# Side-chain recognition in a minibinder for an Escherichia coli substrate-binding protein

The target was a substrate-binding domain-containing protein from Escherichia coli.

Target sequence: MPFEVHMQRTAVKAAKEMGVKLQVLDGQGSSPKQVADLENAITRGAQGFIVSPNDVNAVSSAIDEIQDTKLPVVTLDRSVESKKKVPHFGANNYKGGQAIGDFVKTKFPNGAEIIL

Starting binder: SNTIYAFEAKDKDLLLIIKLMFIVGKVIYGNDEKKLKEIIKQLLAQIGIDSDKEADKILEEVLKS

Here is the predicted structure of the unmutated complex.
Amino acid sequence: MPFEVHMQRTAVKAAKEMGVKLQVLDGQGSSPKQVADLENAITRGAQGFIVSPNDVNAVSSAIDEIQDTKLPVVTLDRSVESKKKVPHFGANNYKGGQAIGDFVKTKFPNGAEIIL
Amino acid sequence: SNTIYAFEAKDKDLLLIIKLMFIVGKVIYGNDEKKLKEIIKQLLAQIGIDSDKEADKILEEVLKS
């Protein structure tokens, strides 16, 4: 199971069990979309955020706003430079997913071929 | 990658949100309790709570589940 799929399924399951509303907002590789999604979530009353930045500079002002309102925010994959230190779900356990990809490359140095 | 998870709890229960964010974080950190506690303390500080005891309580609850 890809790391991101496992994390998303965990978040959805936990949110349902705990009675928390969850929005999962895919930036689709677009920094403007990600910034708009984050700003819209803030405006609609979201109270906590996990952000995997497409462009760390693009989201920093929205993250500053979240921290200024004393709401929890944490980053994945990439840390942001912000006015205040932003907690980061760290590289060590992210390496668990990277280690699976590296294992495939080590075993199959030209990449794994999917049998068609 | 480039995903946002946005959470809203009834009655603005920020501790519940931090617990949930941390259940997600456990997927990343696994059994590294020292690192997990460090992140819990940072999240609590964001909402104005500077309490090692509250951090231990959250960590214990999450690791049990």

All structures and effects described here were computed from models of the binding interface, not measured.

## 1. Y5I, G30E and Q46I

Together, Y5I, G30E and Q46I were predicted to weaken binding, so the starting binder remained the working design. Ile5 kept Tyr5's backbone hydrogen bond to target Ile50, but its side chain reached only Leu22. Ile46 lost Gln46's hydrogen bonds to target Gln67 and Val73, while Glu30 merely grazed target Lys95. Any of these changes could have contributed.

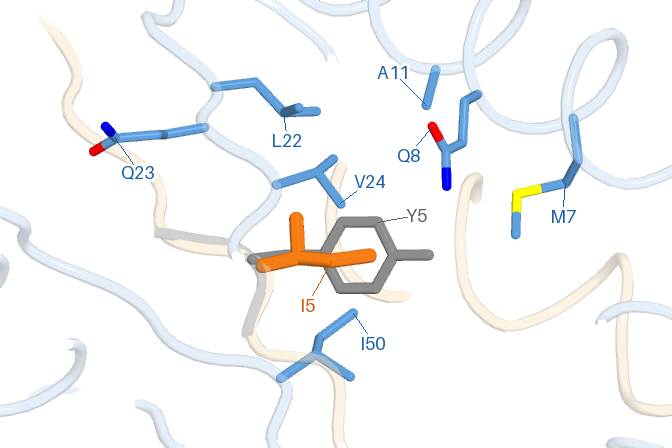
Y5I near target Gln8, Leu22 and Ile50, with the old side chain gray, the new one orange and target residues blue. Throughout, dashed lines are the polar contacts of just the one model drawn; the discussion ignores those that don't recur across predictions.

## 2. L16M, I28R and Y29W

Combining L16M, I28R and Y29W left predicted binding about the same, and none was kept. Met16 preserved leucine's contacts. Arg28 traded nonpolar contacts with target Met7 and Phe89 for a salt bridge to Asp77, while Trp29 lost tyrosine's hydrogen bonds to the target backbone. Gains and losses may have balanced.

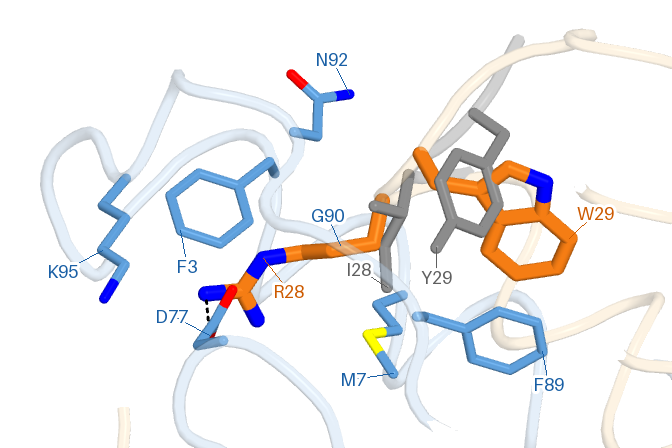
I28R and Y29W near target Phe3, Asp77 and Phe89.

## 3. I17V

I17V was expected neither to help nor to hurt, and was set aside. The shorter valine still rested against target Gln47, suggesting that isoleucine's extra carbon added little.

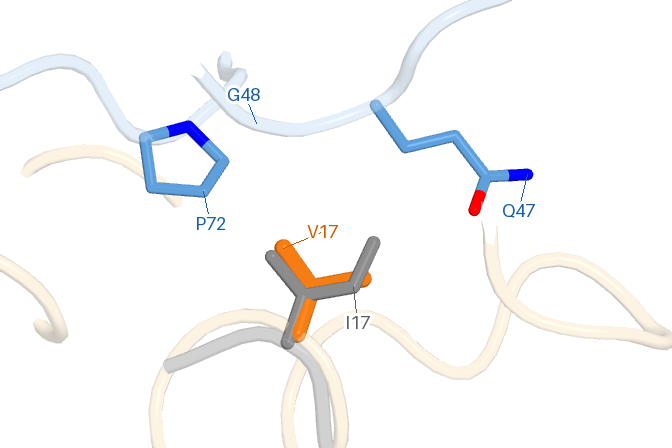
I17V beside target Gln47, Gly48 and Pro72.

## 4. Y5I, F7L and E8Q

With Y5I, F7L and E8Q, predicted binding scarcely moved, and the working design stood. All three positions in the binder's strand kept their backbone hydrogen bonds. Ile5 lost target Ala11 and Val24, Leu7 lost Ile50, and Gln8 gained Gly45 and Gln47. Smaller hydrophobic side chains appeared tolerable with the strand pairing intact.

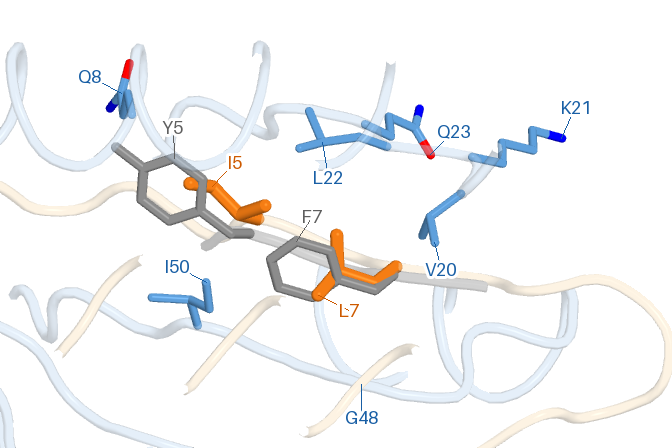
Y5I and F7L among target Val20, Leu22 and Ile50.

## 5. E8P

E8P was predicted to weaken binding sharply and was discarded. Glu8 had formed a backbone hydrogen bond with target Lys21. Proline, which lacks an amide hydrogen and fits poorly into paired strands, lost that bond, and binder Ala9 lost its bond to target Gln47. New contacts with target residues 21 to 23 apparently could not compensate.

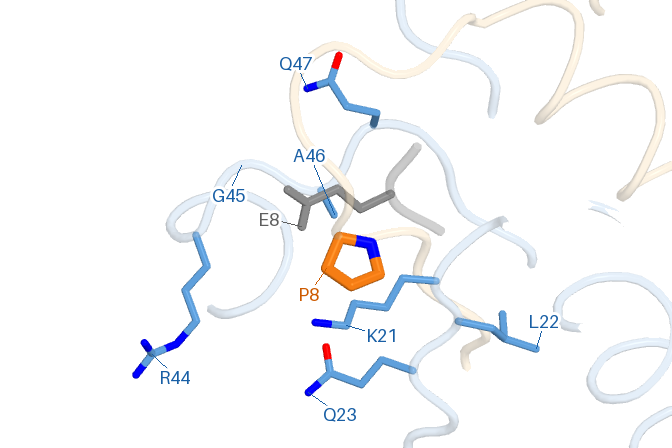
E8P near target Lys21, Leu22, Gln23 and Gln47.

## 6. T3Y, I4K and A6Y

The variant carrying T3Y, I4K and A6Y was expected to hurt binding severely and was dropped. Tyr3 lost threonine's backbone hydrogen bond to target Ser52. Lys4 gave up isoleucine's hydrophobic contacts with target Leu25 and Leu38, both now touched by the bulky Tyr6. Crowding and lost pairing were plausible causes, though no mutation was tested alone.

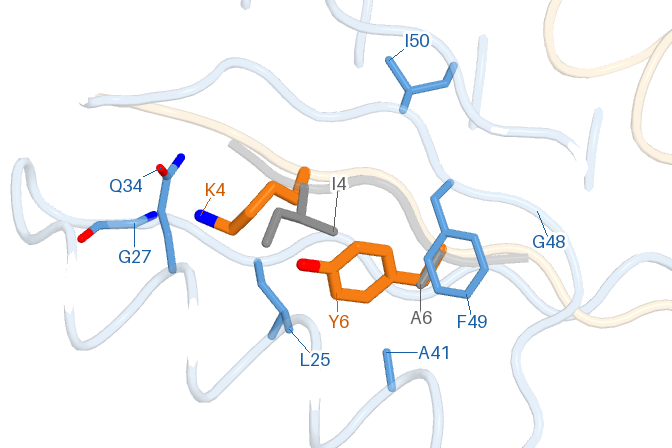
I4K and A6Y near target Leu25, Gln34 and Phe49.

## 7. I23T

I23T made no clear difference to predicted binding and was not retained. Ile23 had only brushed the target, and threonine settled against target Ala14, consistent with an undemanding position at the interface's edge.

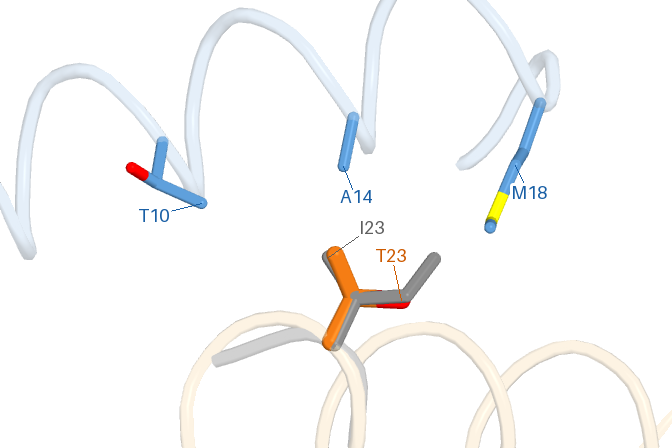
I23T facing target Thr10, Ala14 and Met18.

## 8. L16G

After L16G, expected binding was essentially unchanged, and leucine stayed. Glycine gave up nearly all contact with target Met18 and Val20. Since methionine had also been tolerated here, those contacts probably contributed little.

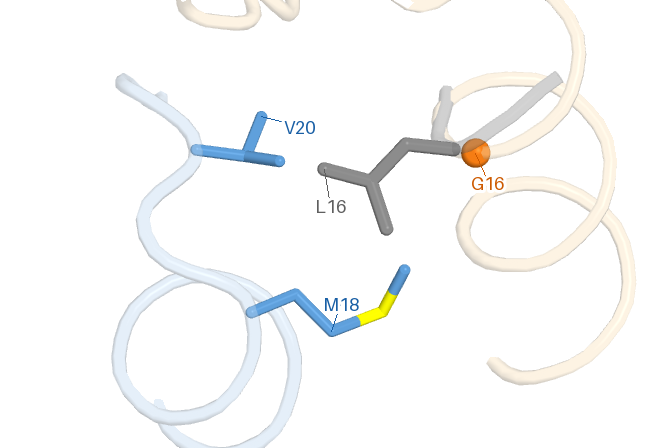
L16G beside target Met18 and Val20.

## 9. N2D

N2D was predicted to be roughly neutral and was not adopted. Aspartate lost asparagine's hydrogen bonds to target Gln28 and Ser52 and brought a like charge near Asp26. A new hydrogen bond to target Asn54 may have offset these costs.

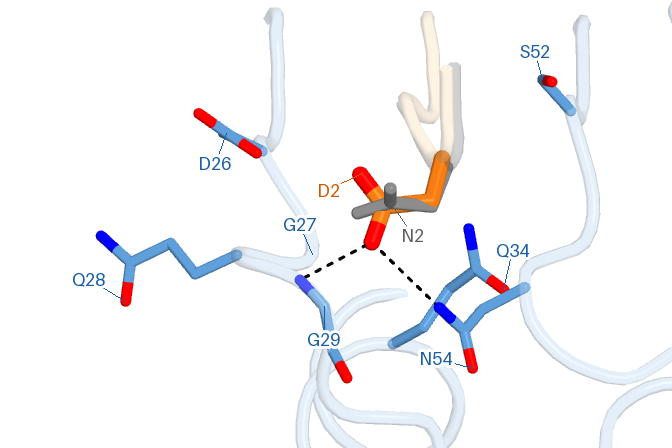
N2D among target Asp26, Gly27, Ser52 and Asn54.

## 10. I4Y, K12H and I28S

I4Y, K12H and I28S were jointly expected to hurt binding, so the working design was unchanged. Tyr4 preserved isoleucine's contacts and added target Asp37, while His12 gained a hydrogen bond to target Gln47. Ser28 lost isoleucine's packing against target Phe3, Met7 and Phe89 without the salt bridge arginine had supplied, a possible but unisolated cause.

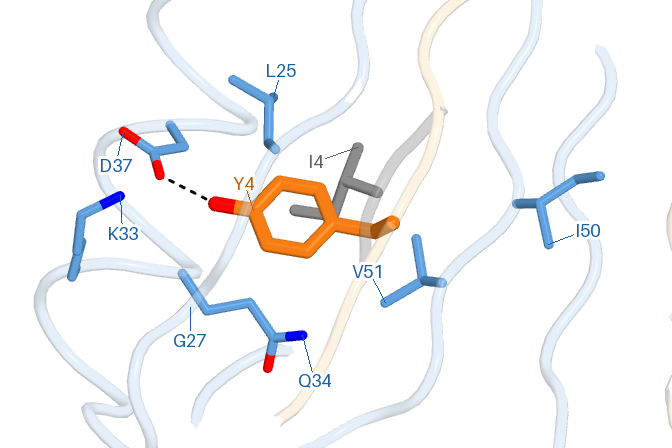
I4Y near target Leu25, Gln34 and Asp37.

## 11. Y5F

Y5F had little predicted effect and was not carried forward. Phenylalanine reproduced tyrosine's contacts with target Gln8, Ala11, Leu22, Val24 and Ile50, so the hydroxyl seemed dispensable.

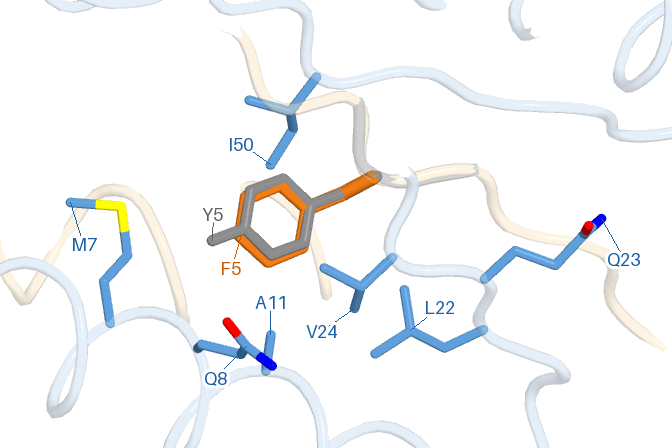
Y5F among target Ala11, Leu22, Val24 and Ile50.

## 12. S1I, V24T and L43I

The combination of S1I, V24T and L43I left expected binding level, and the working design stayed. Residue 1 switched its backbone hydrogen bond from target Glu4 to Ser52. Thr24, shaped much like valine, kept target Ala11 and Ile50 and added Met7. Ile43 leaned on target Pro87, which leucine had only skimmed.

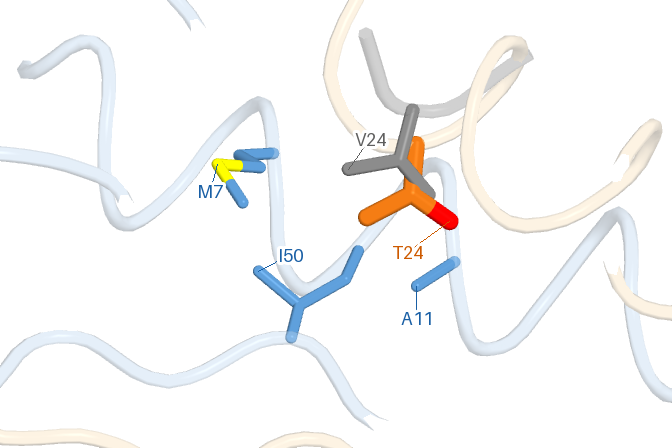
V24T beside target Met7, Ala11 and Ile50.

## 13. N2V, F7K and Q42H

Introducing N2V, F7K and Q42H was predicted to weaken binding greatly, and the variant was abandoned. The binder moved on the target, and its residues 3 and 4 lost their backbone pairing. Val2 lost most of asparagine's hydrogen bonds, and Lys7 left phenylalanine's site among target Val20, Leu22 and Ile50, although His42 gained a bond to target Lys85. That hydrophobic site had accepted leucine and may have disfavored a charge.

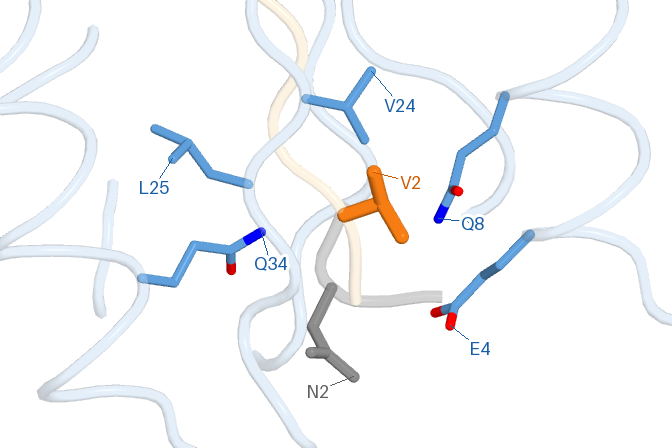
N2V near target Glu4, Gln8 and Gln34, with the old binder laid onto the new pose.

## 14. M21I

M21I was predicted to strengthen binding, and this variant became the working design. Met21, in the binder's first helix, had touched target Ile50, Pro72, Val73 and Val74. Isoleucine kept Ile50 and exchanged the others for Phe89. A less flexible, branched side chain may have fitted this hydrophobic surface better, though the contacts alone did not explain the gain.

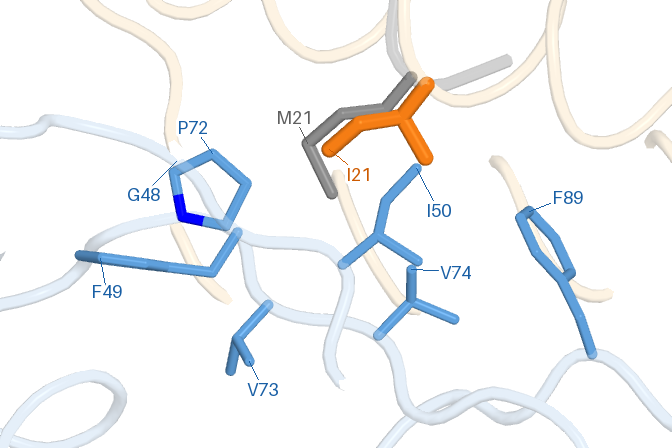
M21I among target Ile50, Pro72, Val74 and Phe89.

## 15. L43F

Relative to the new working design, L43F was expected to hurt binding, and leucine was retained. Phenylalanine added target Val74 and Phe89 to the existing Pro87 contact, but binder Ile47 lost target Pro72. The ring may have been too bulky for a site that had accommodated leucine and isoleucine.

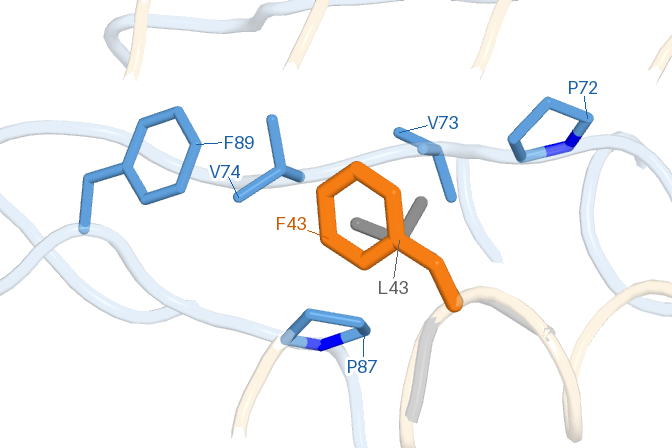
L43F near target Pro72, Val74, Pro87 and Phe89.

## 16. Y5M, E8Q and F22I

Added to the working design, Y5M, E8Q and F22I were predicted to strengthen binding, and all were kept. Met5 retained its backbone bond and contacts with target Gln8, Leu22 and Ile50, but lost Ala11 and Val24. Binder Gln8 stayed paired with target Lys21 and also touched Gly45. Ile22 lost phenylalanine's contact with target Phe89. These contacts offered no clear explanation, and no single mutation could be credited.

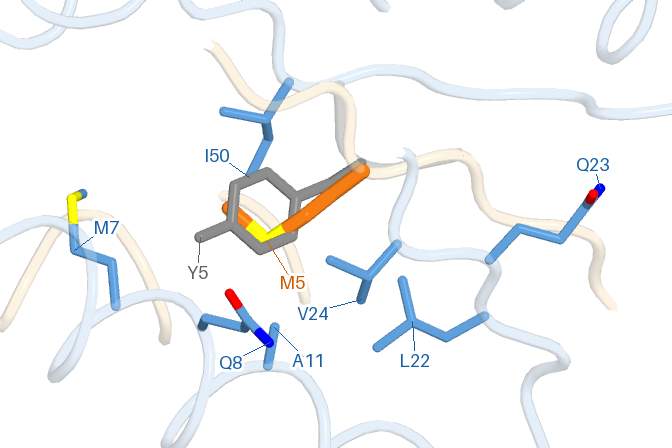
Y5M among target Gln8, Leu22 and Ile50.

## What the predictions favored

The best design carried Y5M, E8Q, M21I and F22I. Its interface was modelled with confidence, and it was predicted to bind far better than the starting binder.

Final binder: SNTIMAFQAKDKDLLLIIKLIIIVGKVIYGNDEKKLKEIIKQLLAQIGIDSDKEADKILEEVLKS

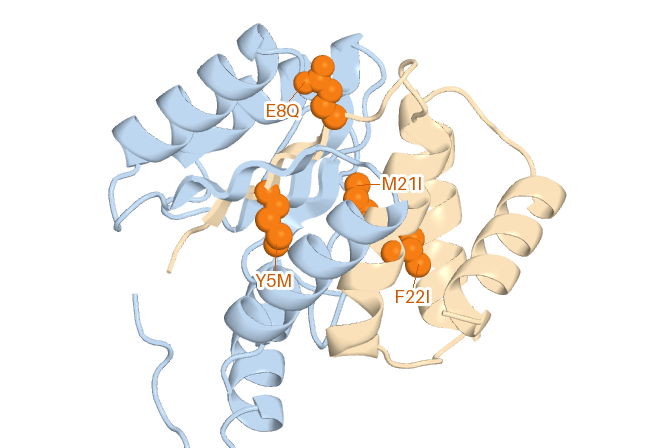
The final complex, with the target pale blue, the binder pale orange and side chains differing from the start as orange spheres.

The predictions favored an unbroken binder strand at positions 3 to 8, paired through its backbone with target residues 21 to 25 on one side and 47 to 52 on the other. Hydrophobic side chains suited positions 4, 5 and 7, with small alanine retained at 6. Ahead of the strand, position 2 accepted asparagine or aspartate, both able to hydrogen-bond with the target.

In the helices, the models favored isoleucine at 21, against target Ile50 and Phe89, and a medium aliphatic residue at 43, near Pro87. The best design also kept Ile28 against target Phe3 and Met7, and Gln46 bonded to target Gln67. Positions 16, 17 and 23 tolerated smaller residues.

The clearest things to avoid were proline at 8 and an aromatic ring at 43. Lysine at 4 or 7, tyrosine at 3 or 6, valine at 2, serine at 28 and isoleucine at 46 were also suspect, though each was tested only alongside other mutations. Overall, the predictions favored intact backbone pairing and well-fitted hydrophobic side chains over added bulk.